# Side-chain swaps in a minibinder against a bacterial ASCH domain

The starting design was a 64-residue minibinder with two helices, modelled against a bacterial ASCH domain-containing protein.

Target: MTGSRQTIKTLSVKQPWAWAIAEGLKTIETRTWIPNHRGDILIVASLKPDKLLLDWLVEQRGKDILSEILYGKALAIVELVECRPMTKADEDAAMCPVYKGAFAWVLANVRKIEKPYPVKGRLGLYETRKPVDFEDLTK

Starting design: QIDKPWSDLSRAEKRTEFRRLWRELRAPVAAAIREAFPGISDDEVNDEVAALVFNKGEGLDDDV

Predicted complex (target, then binder):
Amino acid sequence: MTGSRQTIKTLSVKQPWAWAIAEGLKTIETRTWIPNHRGDILIVASLKPDKLLLDWLVEQRGKDILSEILYGKALAIVELVECRPMTKADEDAAMCPVYKGAFAWVLANVRKIEKPYPVKGRLGLYETRKPVDFEDLTK
Amino acid sequence: QIDKPWSDLSRAEKRTEFRRLWRELRAPVAAAIREAFPGISDDEVNDEVAALVFNKGEGLDDDV
């Protein structure tokens, strides 16, 4: 009864992909590793952007697109339902080509956080403390 | 293609426009890689696109 009620498994994701997950566009995250955990995970926008894509998006749409882009903050809660080898059929949902060693992390039940809050990122699937208002964050 | 500024798009329009832009980016990057590395295999092109554009691949899974 301890630990899980006060913490949540957390994954840092580079922008703009963290935004895409929070918006329900990217429903598959990809990594070259998988966890034992299934269930809710907190999506945190990492401090490291996908710079090439962001620069290209600004070129296409202007700097206003950067208003969607937060860093170092919790953006959404998702349910990790399955981890399996990525296939070509996953590329649209992952918004990424299949690559050597890729695993598909299948996400569901996306809950966008209305007031993103700061979270210090770590490698892998780590635990973070739930804020006192955690149950109210997504509505 | 949507002509209004990003800030004027609805949420649904932003999602549609972002997916369109992602699809438009992928092909030119792959073509540039093939031009730079004649004889590269399709799987190697995909690995390079994943690494260069999406920061994905072996040793690239580190986020903070």
């Amino acid at each position: 009864m301890t630990g899980s009620r006060q913490t949540i498994k957390t994954l840092s994701v580079k922008q703009p992909w963290a935004w895409a997950i929070a918006e329900g566009l990217k429903t598959i995250e990809t990594r070259t590793w998988i966890p034992n955990h299934r269930g809710d995970i907190l999506i945190v926008a990492s401090l490291k952007p996908d710079k090439l894509l962001l620069d290209w998006l600004v070129e296409q749409r202007g700097k206003d697109i950067l208003s969607e882009i937060l860093y170092g903050k919790a953006l959404a809660i998702v349910e990790l339902v399955e981890c399996r080898p990525m296939t070509k059929a996953d590329e649209d949902a992952a918004m990424c080509p299949v690559y050597k060693g890729a695993f598909a992390w299948v996400l569901a039940n996306v809950r966008k956080i209305e007031k993103p809050y700061p979270v210090k990122g770590r490698l892998g699937l780590y635990e973070t403390r739930k804020p006192v208002d955690f149950e109210d964050l997504t509505k | 293609q949507i002509d209004k500024p990003w800030s004027d798009l609805s949420r649904a329009e932003k999602r549609t426009e972002f997916r369109r832009l992602w699809r438009e980016l992928r092909a030119p990057v792959a073509a540039a890689i093939r031009e730079a590395f004649p004889g590269i295999s399709d799987d190697e092109v995909n690995d390079e696109v994943a690494a260069l554009v999406f920061n994905k691949g072996e040793g690239l899974d580190d986020d903070v």

All structures and outcomes here are computational predictions, and none comes from an assay.

The binder's first helix laid F18, L21 and W22 on a largely hydrophobic target surface that included W17, W19, W56, L57 and M95. Its second helix rested on target P97 and Y99, and its acidic tail reached target K14 and R31. Each round was compared with the parent, the best design up to that point.

## 1. I33V and L60D

Together, I33V and L60D left the ranking about level, and the starting design remained the parent. Position 33, in the first helix, had no steady contact with either side chain. In the tail, L60 had only grazed target K14, whereas D60 packed on target R31 and hydrogen-bonded to T32, W33 and Y99. These added contacts brought no evident benefit.

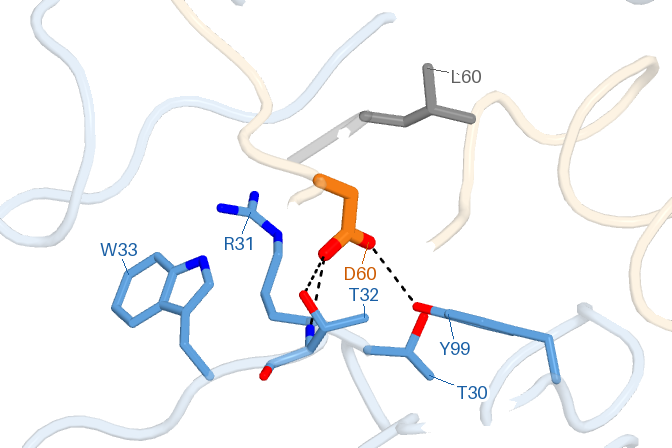
L60D beside target R31, T32, W33 and Y99, with the old side chain gray, the new one orange and target residues blue. Here and below, any dashes link polar atoms that lie close in one sampled model; some don't hold up in repeat predictions, and the text doesn't count them.

## 2. D61H

D61H ranked worse and was dropped. The tail aspartate had packed on target R31 and hydrogen-bonded to T32, while histidine only brushed target L123. Binder K56 also lost its salt bridge to target E29, suggesting that the small, acidic residue had helped position the surrounding loop.

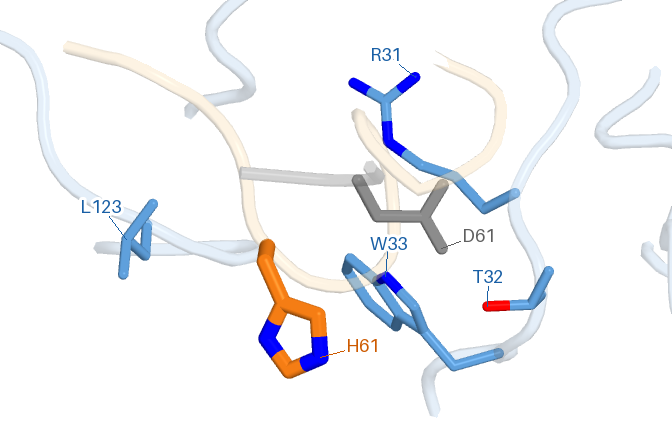
D61H with target R31, T32, W33 and L123.

## 3. N55G

N55G was predicted to be tolerated, without displacing the parent. Glycine gave up most of this loop residue's packing on target K14, so that contact probably contributed little.

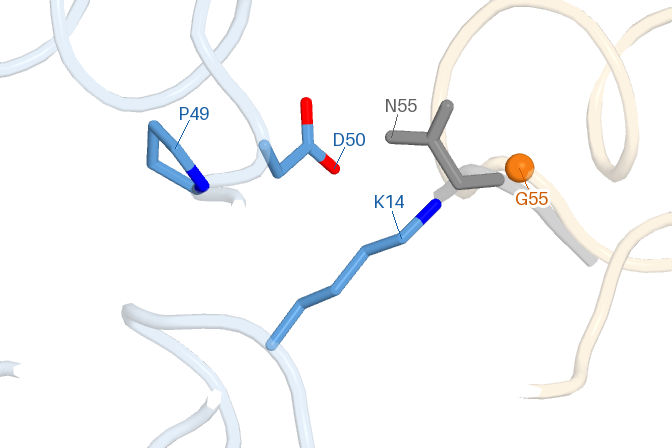
N55G with target K14, P49 and D50.

## 4. N55D

Predicted affinity was essentially unchanged by N55D, which was not kept. Aspartate preserved the packing on target K14 and added a salt bridge, whose benefit may have been offset by the cost of removing water from both charges.

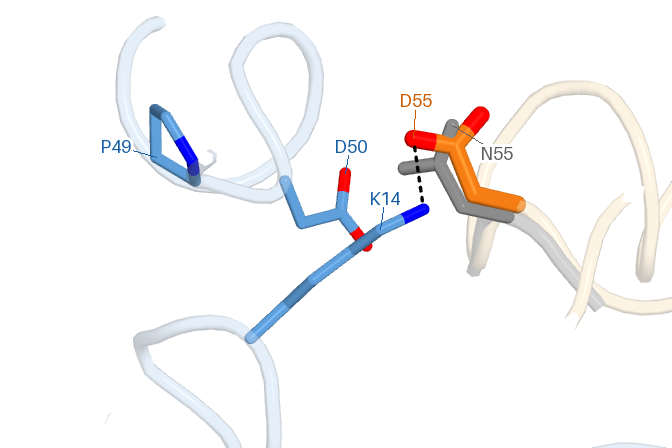
N55D with target K14, P49 and D50.

## 5. K4D and R11Y

K4D with R11Y ranked far worse and was discarded. In the parent, the backbone of loop residue K4 hydrogen-bonded to target R61, and R11 in the first helix formed a salt bridge with target E23. Tyrosine cannot supply that charge, but the variant could not be placed reliably on the target, and neither swap could be blamed individually.

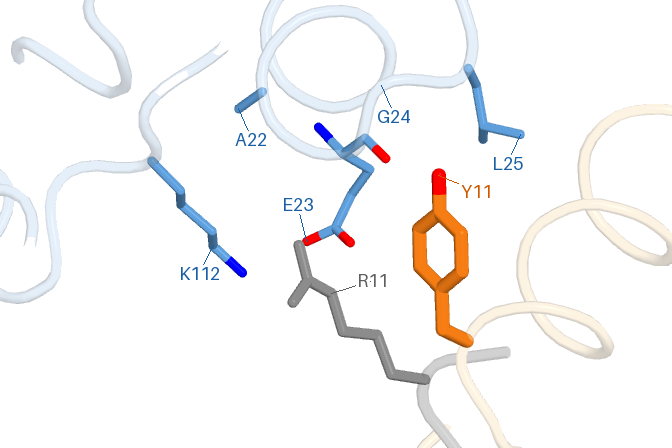
R11Y near target E23 and K112, with the variant laid onto the parent's pose.

## 6. L21S

The calculation was indifferent to L21S, so the parent stood. Leucine in the first helix had packed on target W56, L57, Q60 and R61, whereas serine made only a backbone hydrogen bond to W56. New contacts from binder Q1 and F18 may have compensated.

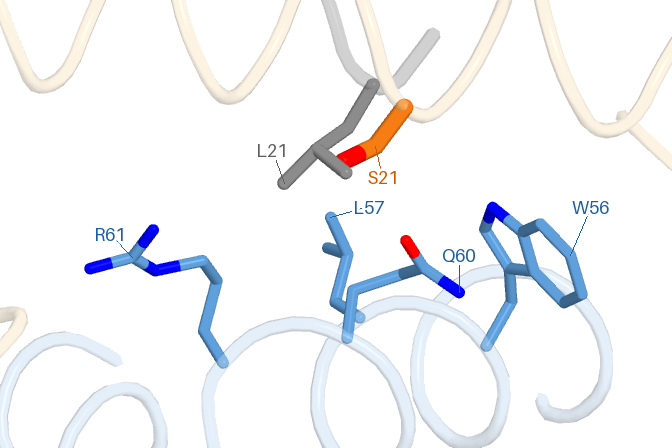
L21S with target W56, L57, Q60 and R61.

## 7. L9N and L60F

The predicted effect of L9N with L60F was negative, and both were dropped. Loop position 9 lay at the fringe of target R61 before and after, and F60 found no steady partner. Binder W6 lost its hydrogen bond to target E68, but the contacts did not show which swap was responsible.

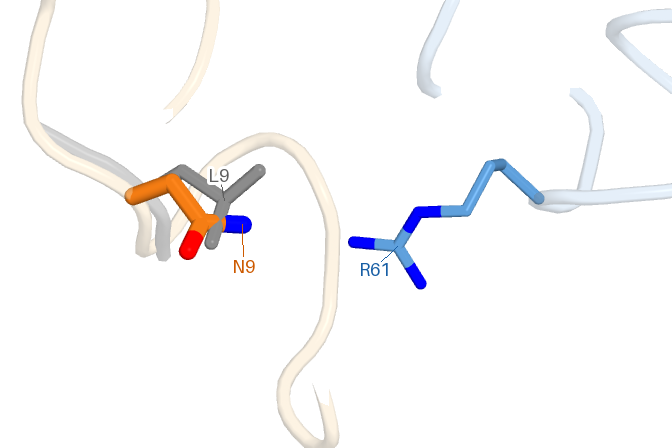
L9N beside target R61.

## 8. R19Y and L25I

R19Y and L25I, both in the first helix, were neutral as a pair and were not retained. Arginine had hydrogen-bonded to the backbone of target L25 and D92; tyrosine bonded to D92 and packed on M95. Isoleucine kept the leucine's contact with target W56 and added L53, a conservative change on a hydrophobic surface.

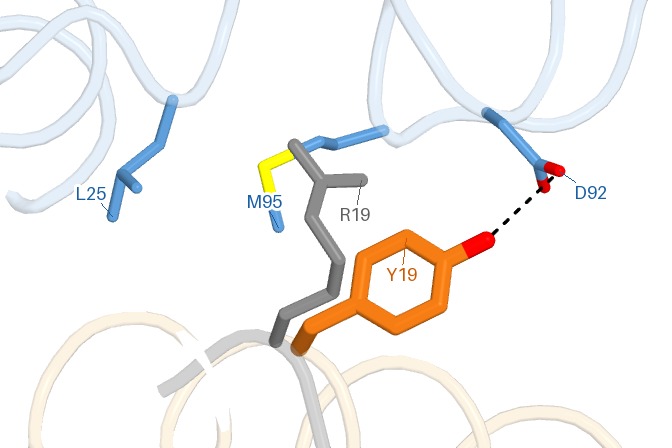
R19Y with target L25, D92 and M95.

## 9. D63H

D63H was disfavored by the calculation and rejected. The tail aspartate had formed salt bridges with target K14 and R31 and packed on S12 and S46, whereas histidine rested on target L123. Losing a negative charge between these basic residues was the likely cost.

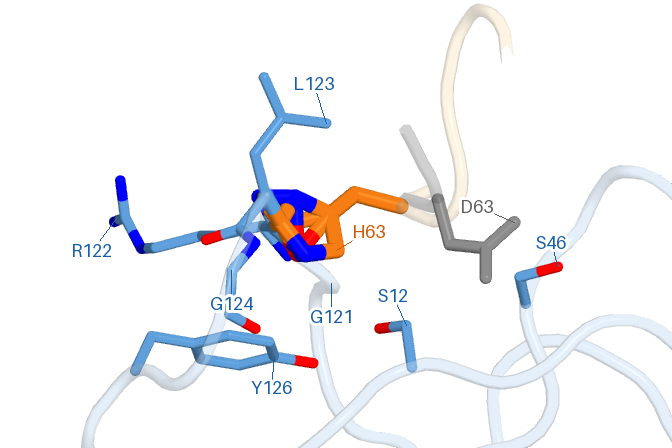
D63H with target S12, S46, R122 and L123.

## 10. E17D and D63S

Predicted affinity decreased with E17D and D63S, leaving the parent in place. In the first helix, the shorter D17 kept the salt bridge to target R61 but no longer packed on it. S63 lay against target R122, without the aspartate's salt bridges. This agreed with round 9, although E17D may have shared the cost.

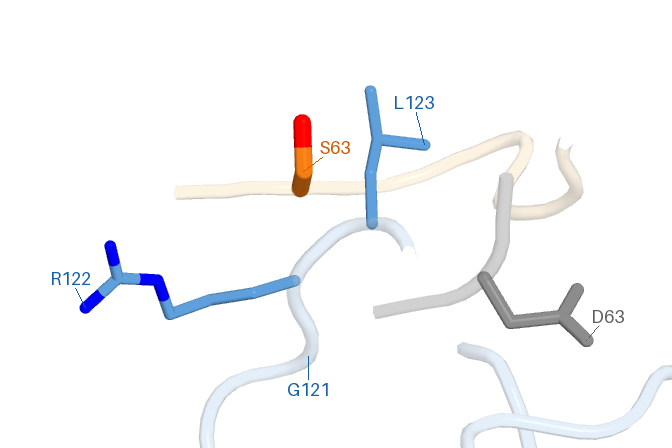
D63S near target G121, R122 and L123, with the parent laid onto the new pose.

## 11. F18L and K56R

F18L with K56R was predicted to be severely damaging and was discarded. In the first helix, leucine retained target W19, L57 and M95 but lost P16, W17 and L25, presumably underfilling the space the ring had occupied. In the loop, arginine kept target Y99 but lost the lysine's salt bridge to E29 and hydrogen bond to T30. Either swap could have contributed.

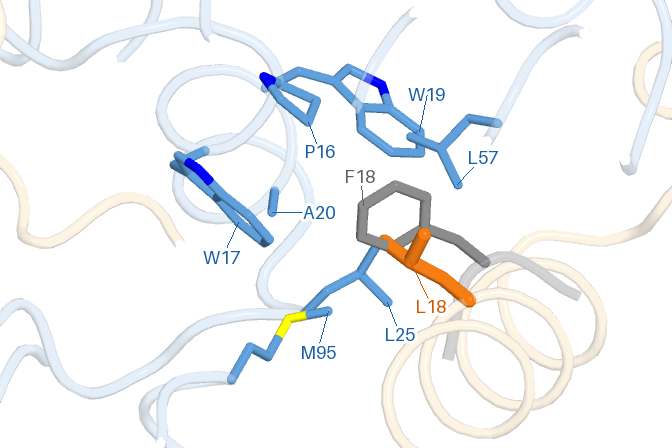
F18L among target P16, W17, W19, L25, L57 and M95.

## 12. L52V

L52V ranked about the same and was not adopted. Both side chains at this second-helix position only skimmed the target's own L52, so there was probably little to lose.

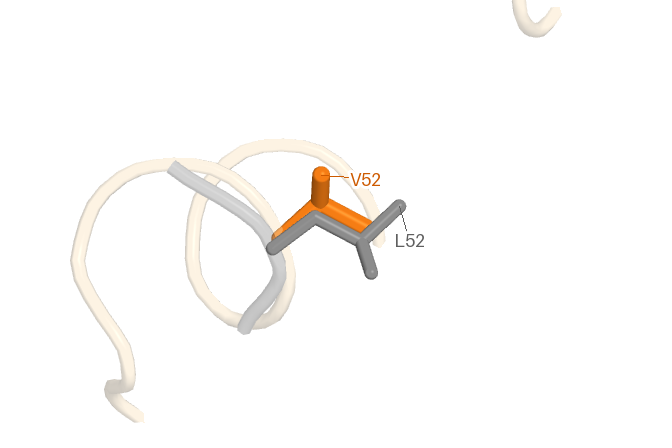
L52V, with no target residue close enough to be drawn.

## 13. F54N and N55S

F54N with N55S ranked better, and this variant became the parent. Loop residue F54 had packed on target W17, C96 and P97, whereas N54 hydrogen-bonded through its backbone to W17 and D50. S55 went beyond the asparagine's simple packing on target K14, pairing backbone to backbone with it, packing on W17 and hydrogen-bonding to E29. The loop appeared to have settled into a better polar fit, though neither swap was tested alone.

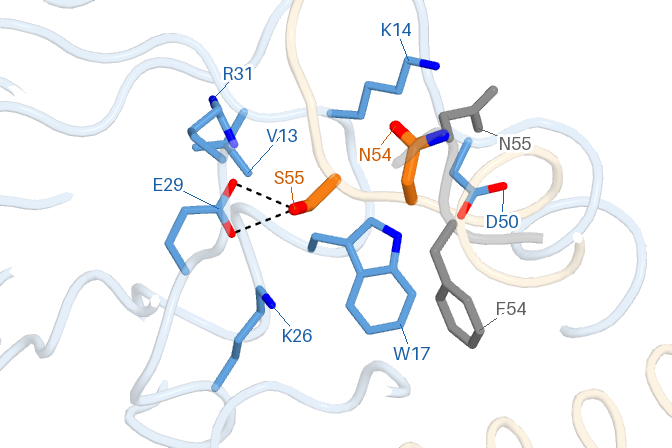
F54N and N55S with target K14, W17, E29 and D50.

## 14. R15I

R15I made no appreciable difference to predicted affinity and was not carried forward. In the first helix, isoleucine kept the arginine's packing on target L25 but lost E23. Binder R11 gained a hydrogen bond to the E23 backbone, possibly making up the difference.

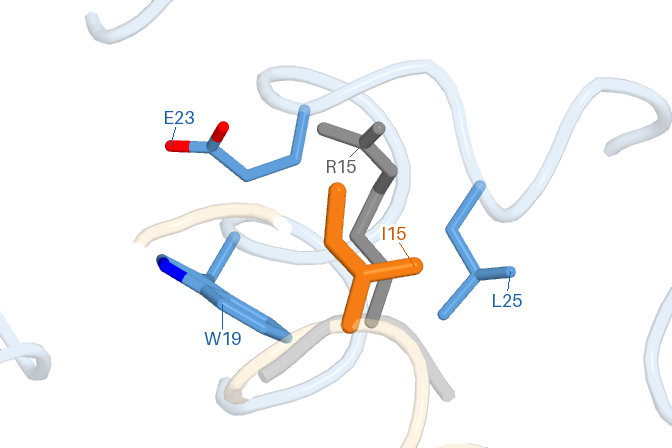
R15I with target W19, E23 and L25.

## 15. S7Y and F18L

The calculation strongly disfavored S7Y with F18L, and the parent was retained. Loop residue Y7 packed on target D64, which serine had only grazed. L18 lost the phenylalanine's contacts with target P16, W17, A20 and L53. F18L was common to this large decline and that of round 11, which implicated the missing ring without isolating it.

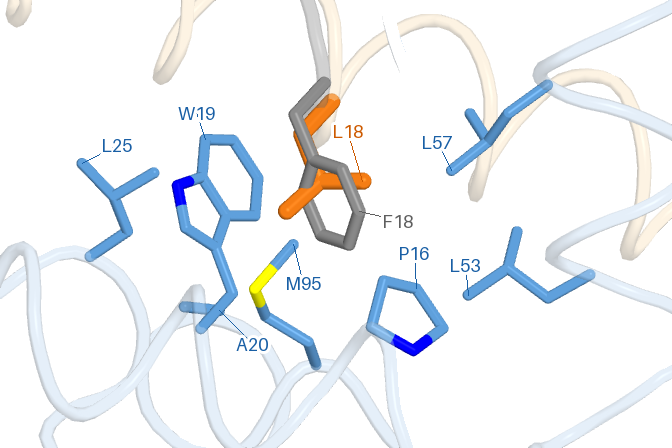
F18L among target P16, W19, A20, L53, L57 and M95.

## 16. E48R

E48R was predicted to be advantageous and joined the parent. Neither side chain at this second-helix position touched the target steadily. Elsewhere, binder R15 gained a hydrogen bond to the backbone of target E23, and binder D47 packed on target Y99. The charge reversal may have acted indirectly, as no local contact explained the gain.

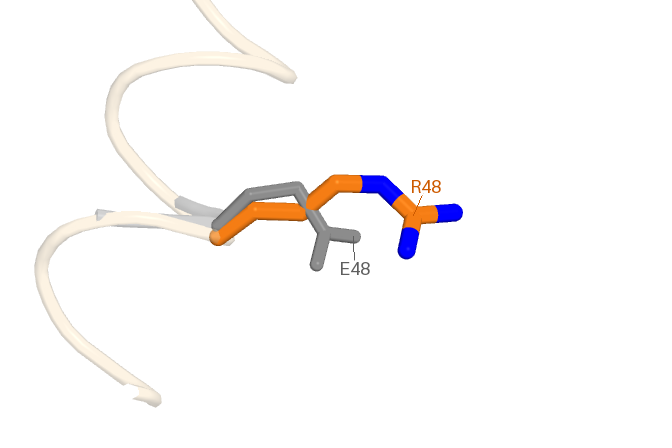
E48R, with no target residue close enough to be drawn.

## 17. P28K

Predicted affinity increased with P28K, which was kept. Proline had made no steady contact, whereas lysine packed on target W56. Its long aliphatic stem suits an aromatic surface, and removing a proline may also have steadied the first helix.

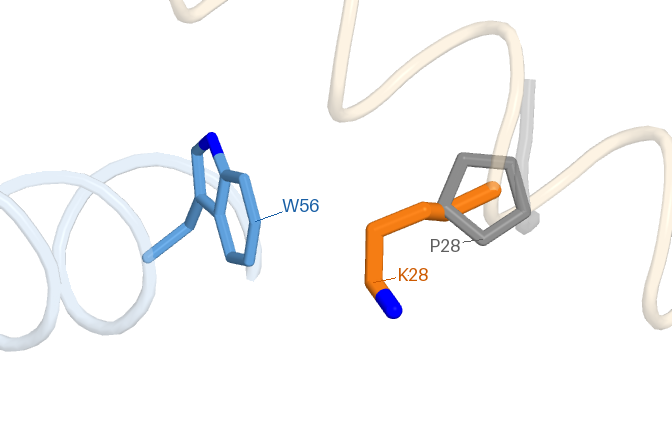
P28K beside target W56.

## What the target wants from a binder

The best design carried P28K, E48R, F54N and N55S. It ranked far better than the start, and its interface was modelled with confidence.

Final design: QIDKPWSDLSRAEKRTEFRRLWRELRAKVAAAIREAFPGISDDEVNDRVAALVNSKGEGLDDDV

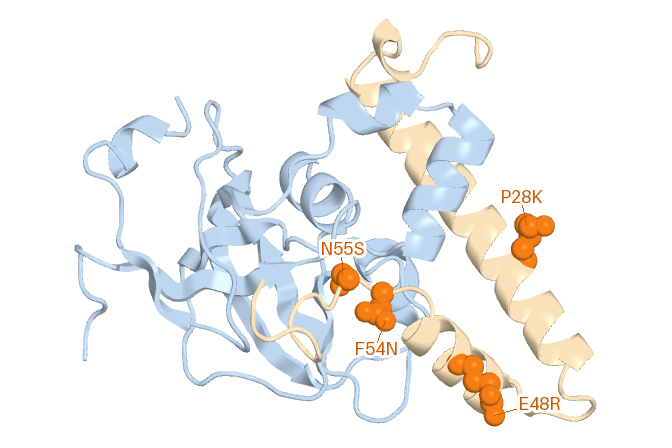
The final complex, with the target pale blue, the binder pale orange and side chains that differ from the start as orange spheres.

The predictions favored a large aromatic side chain at binder position 18, set among target P16, W17, W19, L57 and M95, with W6 and W22 packing on either side. Around this core, binder R11, K14, E17 and R26 met opposite charges at target E23, E68, R61 and E91, although their individual contributions were not isolated. The calculation also preferred the small polar pair N54 and S55 near target K14, W17 and E29, a lysine at 28 against target W56, and arginine over glutamate at 48.

The changes to avoid were shrinking F18 and combining K4D with R11Y. Replacing tail residue D61 or D63 was also disfavored in the starting design, although neither held a steady contact in the final model. Swaps at binder positions 15, 21 and 52 were tolerated, and extra contacts alone did not reliably raise predicted affinity.